A strand on which acidic side chains alternate with valines presents a mixed problem in recognition: a partner must accommodate charges, nonpolar surface and backbone hydrogen bonding within a small space. The TF-B3 domain-containing protein from Saliceae offers such a strand beside a helix, and the binder here is a nanobody. Every structure and effect described is computed, and none has been confirmed by experiment.

Target sequence: MEIFNKQLTRVDIDRQLVLPNNTRREALPFQGTRDIVIPITFGHDGVEVDVHCSCTTRRIAFTRGWVEIARNLRFNAGDFVALRREDNGRYKMTVRSGCLSRRRERERSGKEDRSDDQVI

Starting nanobody, numbered sequentially along the chain: QVQLVETGGGLVQTGGSLRLSCKASGRTRIILTMGWFRQAPGKERDFVAKISVLDDITTYADSVKGRFTISRDNASNMVYLLMNNLKPEDTAVYYCAASKYYSLTNTAESVYNYWGQGTQVTVSS

Folding the sequences together gives this model.
């Protein structure tokens, strides 16, 4: 089940990921608290990050863990991220490049095809 | 795959110092955490220290806080354990370990995916 899909801004990468207004909030594990930790799997290799998530009246954001892994995986402004909850209840994030040159660089550097909606 | 090779073990007197090194090679991009564990004769393997590749945040077992320091060099894929003020109870085989998992709090052995062969540290009276 897709929880959200967002085109990343510079601020999303540098400070915190603000979740879109149409986020399926009921799929997030807020159990009466405003701050939770969500283990999220990134990419094909199955790296997992405890991502801190805070909820205010007006917005939901990913904070600690998000900025760190986004930097490590070199996400860029204009890229599209999608968060999904798998049938087993685990959370998985995929990234789609918004730039043709990054897709060609990825294809050339290892033949790991991460075009369009591939899992990171 | 990821390979880990420890060096720097040996025999040292009580109160002495030793520095362990661990070289990671192979698919090191998937490593998010590096750590050290130790196993004394007849005992289970215990957590010693870990460091996050993402933010360099460190965690120590209570028994080694203030005496041991974990550090890393990202350019060389090295992690180090500086052990000061060594005691006979620090005698063990020390293992380097690596994980695809980032957590601020989890120190469980079960989350570590890759292990070195170990290096012996012996602290004499």
């Amino acid at each position: 089940m897709e929880i959200f899909n967002k085109q990343l801004t510079r601020v999303d990468i540098d400070r915190q990921l603000v979740l879109p207004n149409n986020t399926r909030r009921e799929a997030l594990p807020f159990q009466g608290t405003r701050d939770i930790v969500i283990p999220i799997t990134f990419g094909h290799d199955g790296v997992e990050v405890d991502v801190h998530c805070s909820c205010t009246t007006r917005r939901i954001a990913f904070t600690r863990g998000w900025v760190e892994i986004a930097r490590n995986l070199r996400f860029n402004a204009g890229d599209f991220v999608a968060l999904r909850r798998e049938d087993n209840g685990r959370y998985k994030m995929t990234v789609r490049s918004g730039c043709l040159s990054r897709r060609r660089e990825r294809e050339r550097s290892g033949k790991e095809d991460r075009s369009d909606d591939q899992v990171i | 795959q990821v390979q880990l090779v420890e060096t720097g073990g040996g025999l040292v007197q009580t109160g002495g110092s030793l520095r362990l090194s661990c070289k990671a090679s192979g698919r090191t991009r998937i490593i998010l955490t590096m750590g050290w564990f130790r196993q004394a004769p007849g005992k289970e393997r215990d957590f010693v220290a870990k460091i996050s590749v993402l933010d360099d945040i460190t965690t120590y077992a209570d028994s080694v806080k203030g005496r041991f320091t974990i550090s890393r060099d990202n350019a060389s894929n090295m992690v180090y354990l500086l052990m000061n003020n060594l005691k006979p109870e620090d005698t063990a085989v020390y293992y380097c370990a690596a994980s695809k998992y980032y957590s601020l709090t989890n120190t469980a052995e079960s989350v570590y995916n890759y292990w070195g062969q170990g290096t012996q540290v012996t602290v004499s009276s």

In the starting model, the binder's CDR3 runs along the target strand, with K100 and Y102 making backbone hydrogen bonds to it. CDR1 meets the target's D45, V47 and I69, while CDR2 faces R64 and the helix bearing E68, I69 and N72. Each round mutates the working design, the best nanobody so far, and is judged against it.

In the first round the binder is altered by L54->K/Y101->H, and its predicted grip on the target is greatly loosened. L54, in CDR2, had rested against the target's E68, I69 and N72, while Y101, in CDR3, had lain against E48 and hydrogen-bonded to D50. Lysine brings charge to a partly nonpolar patch, and histidine shortens the reach toward D50. Either could matter, but the variant has no reliable placement to examine.

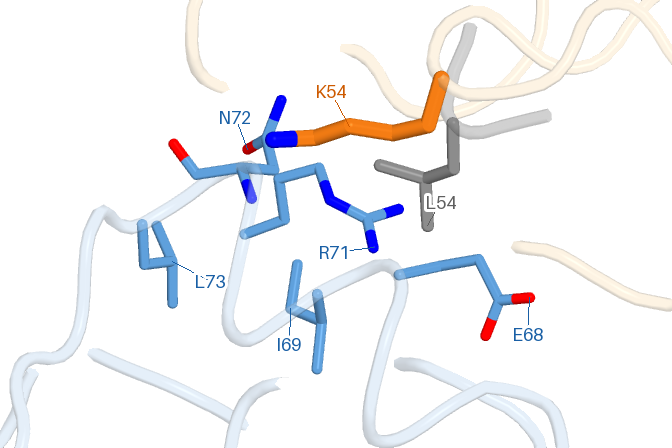
L54->K, laid onto the earlier pose near the target's E68, I69 and N72, with the old side chain gray, the new one orange and target residues blue. The close-ups each come from a single predicted structure, whose polar contacts are dashed; the description keeps to bonds found in a majority of the models.

Y101->F/L104->V is expected to weaken the complex severely. Phenylalanine keeps the ring but lacks the hydroxyl, the likely donor to the target's D50. Valine shortens a CDR3 residue that only grazed the target's H52 and R64. The lost hydroxyl is a plausible cause, although the pose is uncertain and the mutations are not separated.

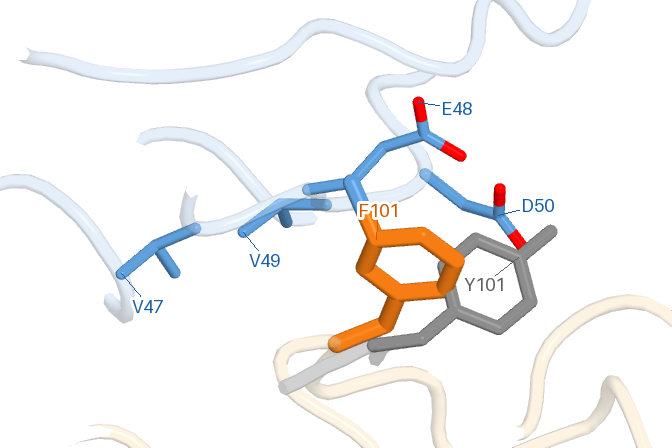
Y101->F beside the target's V47, E48, V49 and D50.

Y101->W/S103->N makes predicted binding much weaker. Both original side chains hydrogen-bonded to the target's D50. Tryptophan and asparagine can also donate hydrogen bonds, but they are larger and hold their donors in different places. No dependable pose emerges, which suggests that a donor alone may not suffice.

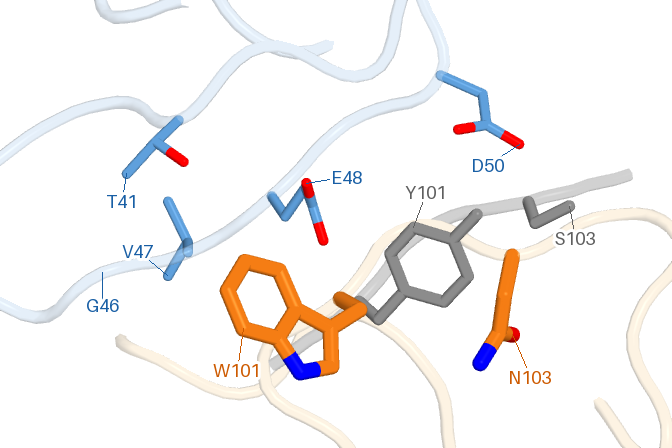
Y101->W/S103->N, laid onto the earlier pose near the target's V47, E48 and D50.

With Y101->R/L104->I, the modelled grip tightens. R101 still lies against the target's E48 and now forms salt bridges with E48 and D50, a natural arrangement for a long, positive side chain between neighboring acids. I104 settles against the target's R64, and the binder's Y102 gains contact with G65, while its L32 loses contact with I69. Charge pairing is the likeliest source of the gain, though it is not isolated. This variant becomes the working design.

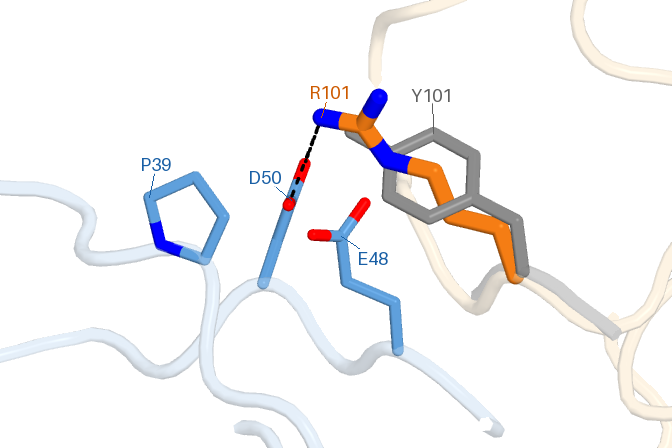
Y101->R with the target's P39, E48 and D50.

In CDR1, R27->K/R29->V is expected to weaken the complex. In the working design both arginines form salt bridges with the target's D45. K27 keeps the charge but holds no lasting contact, and V29 merely brushes the target's Q118. The binder's I30 also shifts from D45 to V47. Leaving D45 without these partners probably accounts for the decline, and both arginines stay.

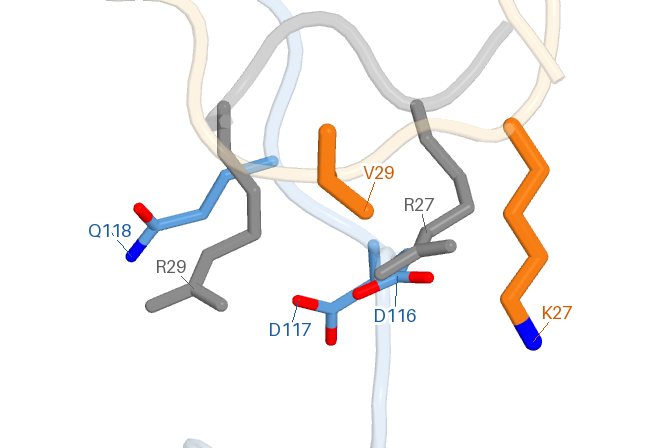
R27->K/R29->V, with the old binder laid onto the new pose, near the target's D116, D117 and Q118.

V111->I/Y112->F makes predicted binding stronger. These CDR3 positions have no persistent contact with the target before or after, so the contacts do not explain the gain. An effect on the loop's own conformation is conceivable. Both mutations enter the working design.

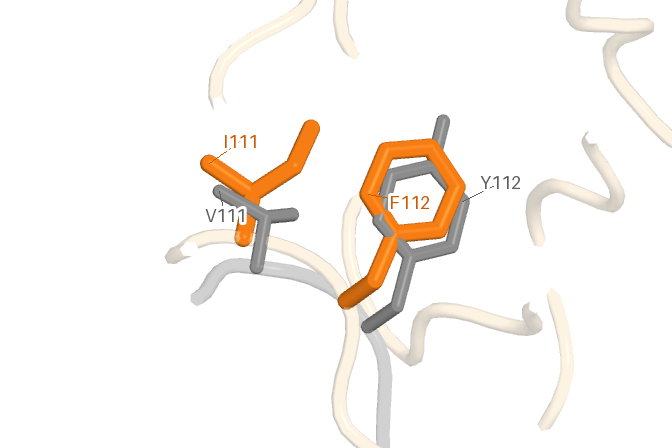
V111->I/Y112->F, with no target residue close enough to be drawn.

The next round introduces V53->T/I104->L, and the computed grip tightens. Position 53, in CDR2, stays clear of the target with either side chain. The restored L104 gives up isoleucine's firmer contact with the target's R64 and again only skims H52 and R64. The contacts offer no reason for the improvement, but they suggest that close packing at 104 is dispensable. Both mutations are carried forward.

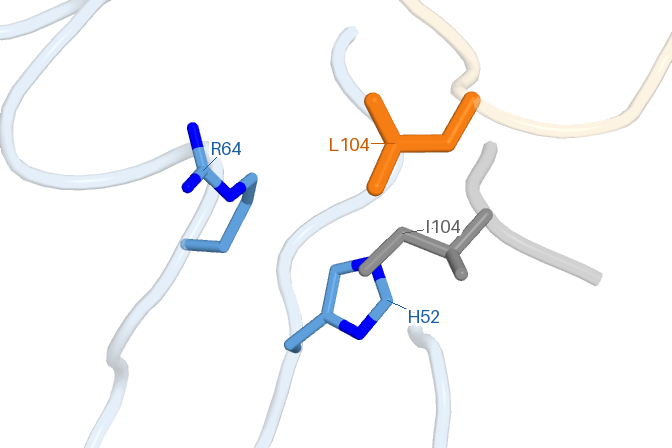
I104->L beside the target's H52 and R64.

I57->L/R101->V is expected to weaken the complex sharply. Valine cannot form arginine's salt bridges with the target's E48 and D50, and it scarcely reaches E48. Nearby, the binder's Y102 loses contact with the target's G65, and S103 no longer nestles against D50. Since I57, in CDR2, gives up only a marginal contact with the target's R64, the missing arginine is the more likely cause. The working design keeps I57 and R101.

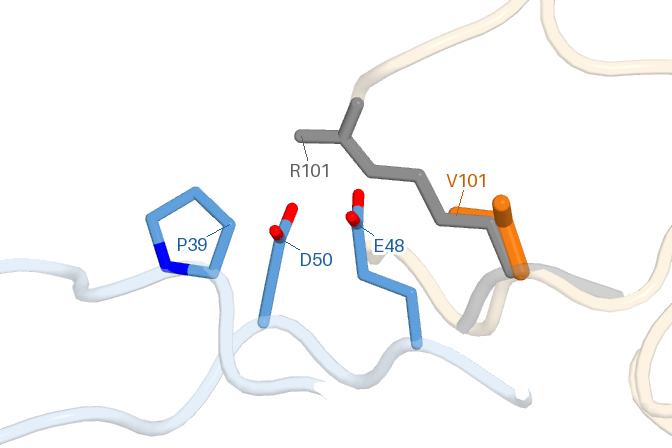
R101->V with the target's P39, E48 and D50.

T28->I/L32->K makes predicted binding far weaker, and the model cannot place the binder with confidence. Within CDR1, T28 had no stable contact, whereas L32 by this stage again rests on both V47 and I69 of the target. Burying a lysine charge against these hydrocarbon side chains would be costly, which may explain the result.

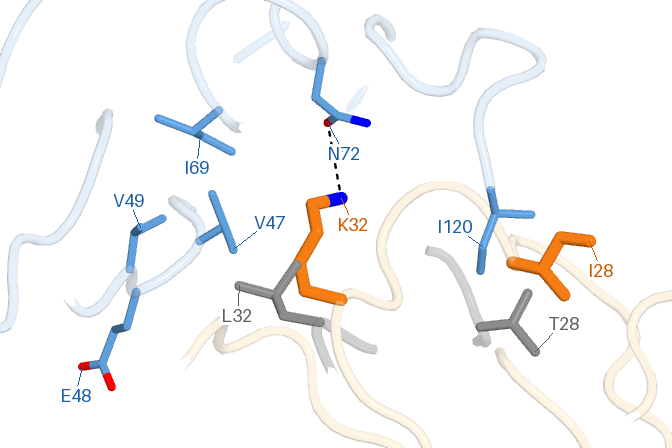
T28->I/L32->K near the target's V47, V49 and I69.

When CDR2 is altered by L54->Y/D55->L, the predicted grip loosens greatly. Tyrosine puts a bulky ring where leucine fitted against the target's helix. Replacing D55 removes its salt bridge with the target's R64, along with a possible repulsion from E68. The pose is unresolved, so crowding and lost charge pairing both remain candidates.

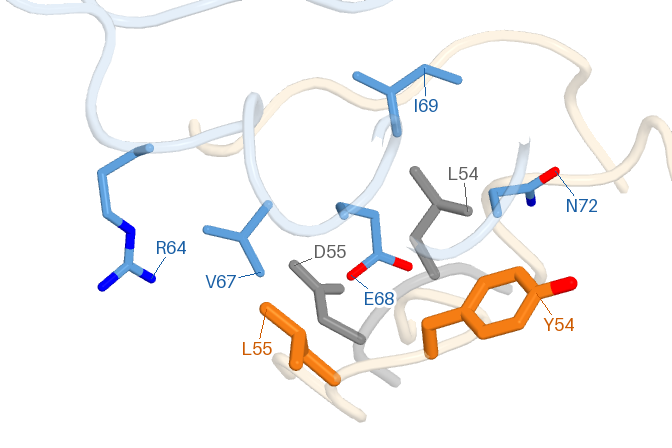
L54->Y/D55->L near the target's R64, E68, I69 and N72.

R29->H/D55->L is expected to weaken the complex greatly, again without a trustworthy pose. In the current working design, R29 donates a hydrogen bond to the backbone of the target's N72, despite lying near the positive R74. Histidine may be too short to do the same. D55->L has now appeared in two unfavorable pairs, which hints that its salt bridge with the target's R64 matters, though neither pair proves it.

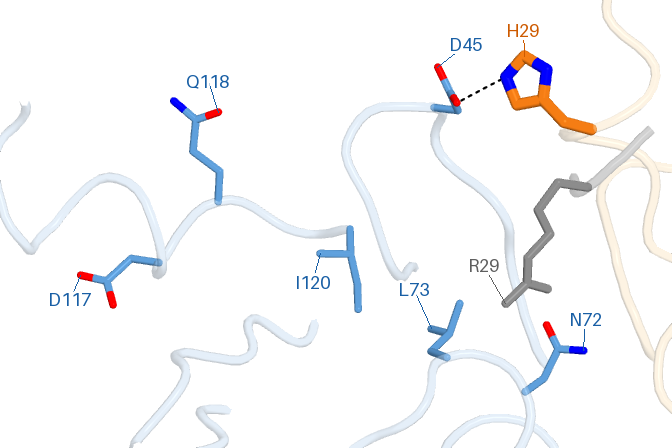
R29->H near the target's D45, N72 and L73.

L54->R/I57->F makes computed binding much weaker. Arginine could in principle pair with the target's E68, but it replaces a leucine that also covered the nonpolar I69. Phenylalanine adds bulk where I57 only grazed the target's R64. No convincing pose is found; as with lysine earlier, a nearby acid may be insufficient reason to put a charge at 54.

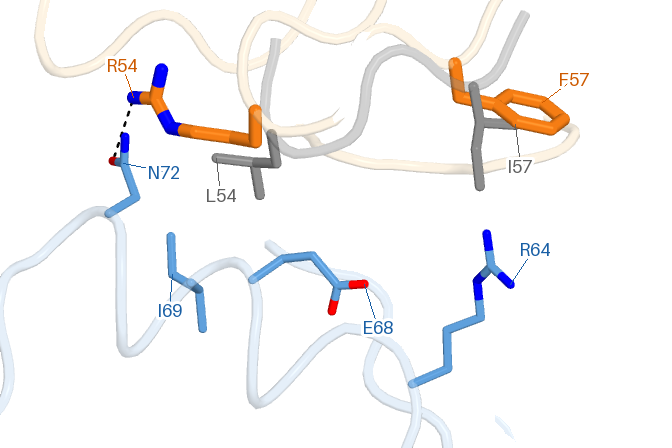
L54->R/I57->F near the target's R64, E68, I69 and N72.

With R27->H/R101->P, the modelled grip is greatly loosened and the binder's position becomes uncertain. The mutations remove the arginines that paired with the target's D45 and with its E48 and D50. Histidine is usually neutral, and proline also constrains the backbone just where CDR3 follows the target strand. Lost charge and distorted geometry may both contribute.

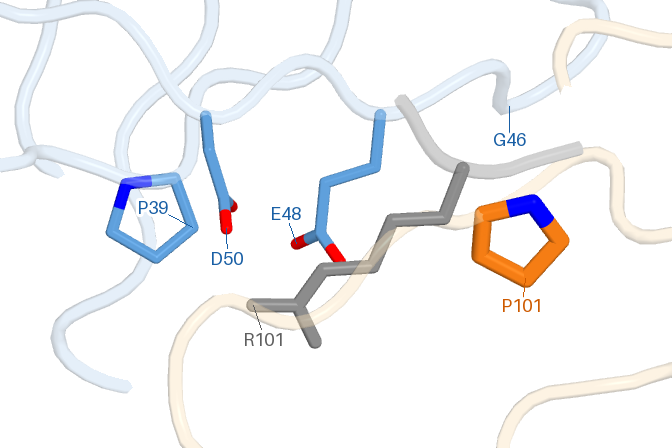
R101->P, laid onto the earlier pose near the target's P39, E48 and D50.

L54->F/I57->Y is expected to weaken the complex markedly. F54 keeps leucine's contacts with the target's helix and extends to V49, while Y57 remains at the fringe of R64. The binder's Y102 gains a hydrogen bond to the target's R64 but loses contact with G65. The contacts do not clearly explain so large a decline. The ring at 54 may displace Y102, and touching more of the target need not mean fitting it better.

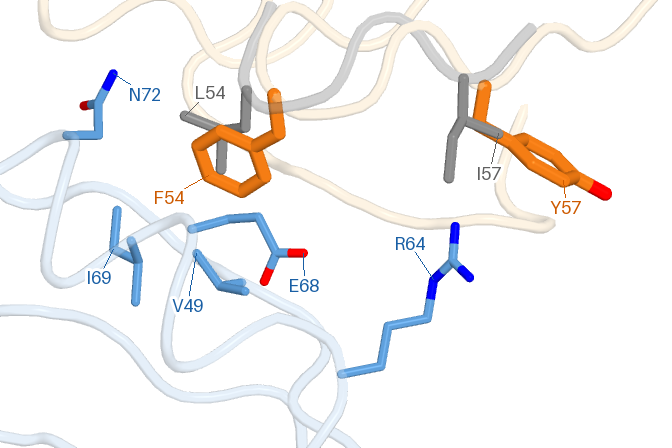
L54->F/I57->Y with the target's V49, R64, E68, I69 and N72.

I30->V/S103->Q makes predicted binding far weaker. In CDR1, the shorter V30 still touches the target's D45 but no longer reaches V47. Q103 lies against the target's D50 without making serine's hydrogen bond, perhaps because its donor sits too far out. Each mutation removes an interaction, and their shares of the loss cannot be separated.

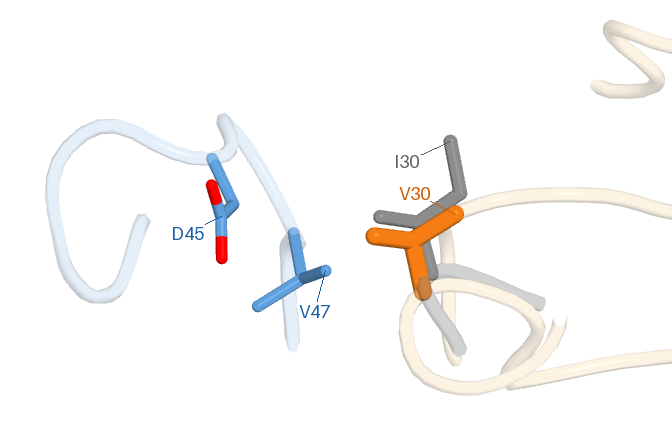
I30->V beside the target's D45 and V47.

Altering CDR3 by S103->P/L104->A loosens the predicted grip greatly. Proline stays against the target's D50 but has no donor for it, and alanine loses the light contact with H52 and R64. Elsewhere, the binder's R101 no longer lies against the target's E48, and L54 parts from I69. A backbone hydrogen bond from the binder's R29 to the target's N72 and the easing of D55 away from E68 do not compensate. These scattered changes suggest that the whole interface shifts.

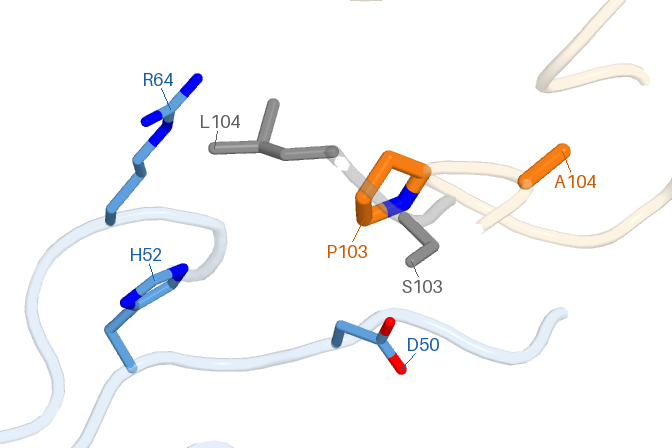
S103->P/L104->A with the target's D50, H52 and R64.

L32->N/Y102->S is expected to weaken the complex severely, and no reliable pose results. L32 had covered the target's V47 and I69, and Y102 its V49 and G65. Serine could still make the backbone hydrogen bonds to the target's E48 and D50, but neither small polar replacement offers comparable nonpolar surface. Backbone pairing probably needs the support of side-chain packing.

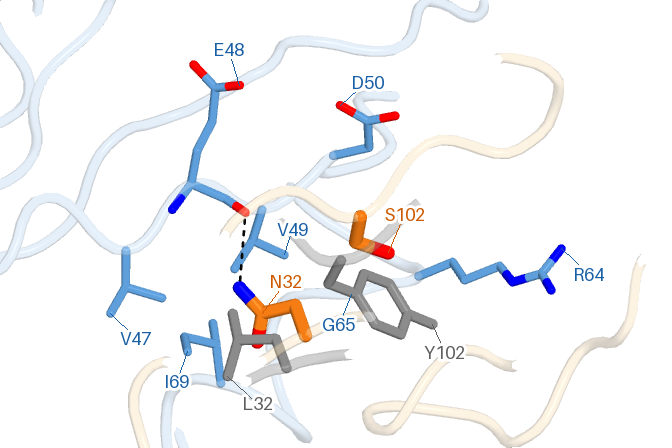
L32->N/Y102->S near the target's V47, V49, G65 and I69.

L54->Y/Y102->H makes predicted binding much weaker. Histidine offers a smaller, more polar ring to the target's V49 and G65, while tyrosine again enlarges the side chain facing the helix. The pose is uncertain, and L54->Y has already appeared in an unfavorable pair, so this round says little about histidine alone. The working design is retained.

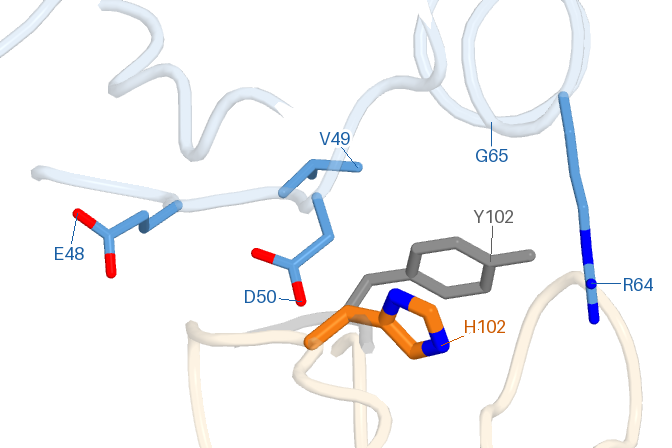
Y102->H near the target's E48, V49, D50 and G65.

The best design overall is the working design from the seventh round, which differs from the start by V53->T/Y101->R/V111->I/Y112->F. It is predicted to bind far better than the starting nanobody, and its interface is modelled with confidence.

Final nanobody: QVQLVETGGGLVQTGGSLRLSCKASGRTRIILTMGWFRQAPGKERDFVAKISTLDDITTYADSVKGRFTISRDNASNMVYLLMNNLKPEDTAVYYCAASKRYSLTNTAESIFNYWGQGTQVTVSS

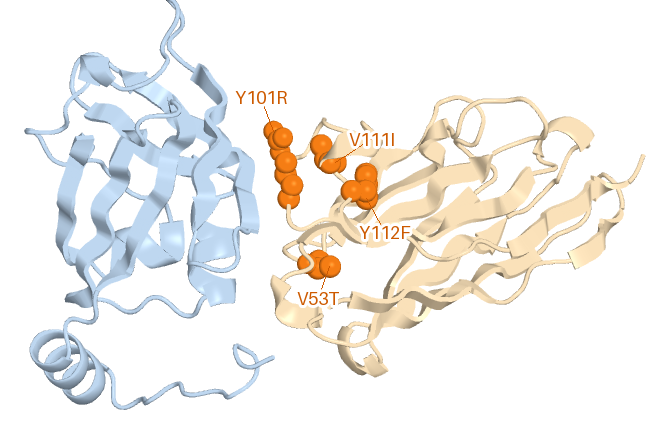
The final complex, with the target pale blue, the binder pale orange and the side chains that differ from the start as orange spheres.

The predictions favor a binder that pairs its backbone with the target strand through K100 and Y102 and matches the surrounding chemistry closely. The target's acids are best met by arginine at binder position 101 for E48 and D50, a small donor such as serine at 103 for D50, and arginine at 27 for D45. The binder's R29 reaches the backbone of the target's N72, and its D55 supplies a counter-charge for R64. The target's V47, V49 and I69 favor well-fitted nonpolar cover from the binder's I30, L32, L54 and the ring of Y102. Threonine at 53, isoleucine at 111 and phenylalanine at 112 accompany predicted gains without steady contact.

Because the mutations came in pairs, these preferences remain inferences. The predictions argue against charged or aromatic replacements at binder position 54, polar residues at 32, smaller polar residues at 102, proline at 101 or 103, and changes that strip the target's D45, E48, D50 or R64 of their partners.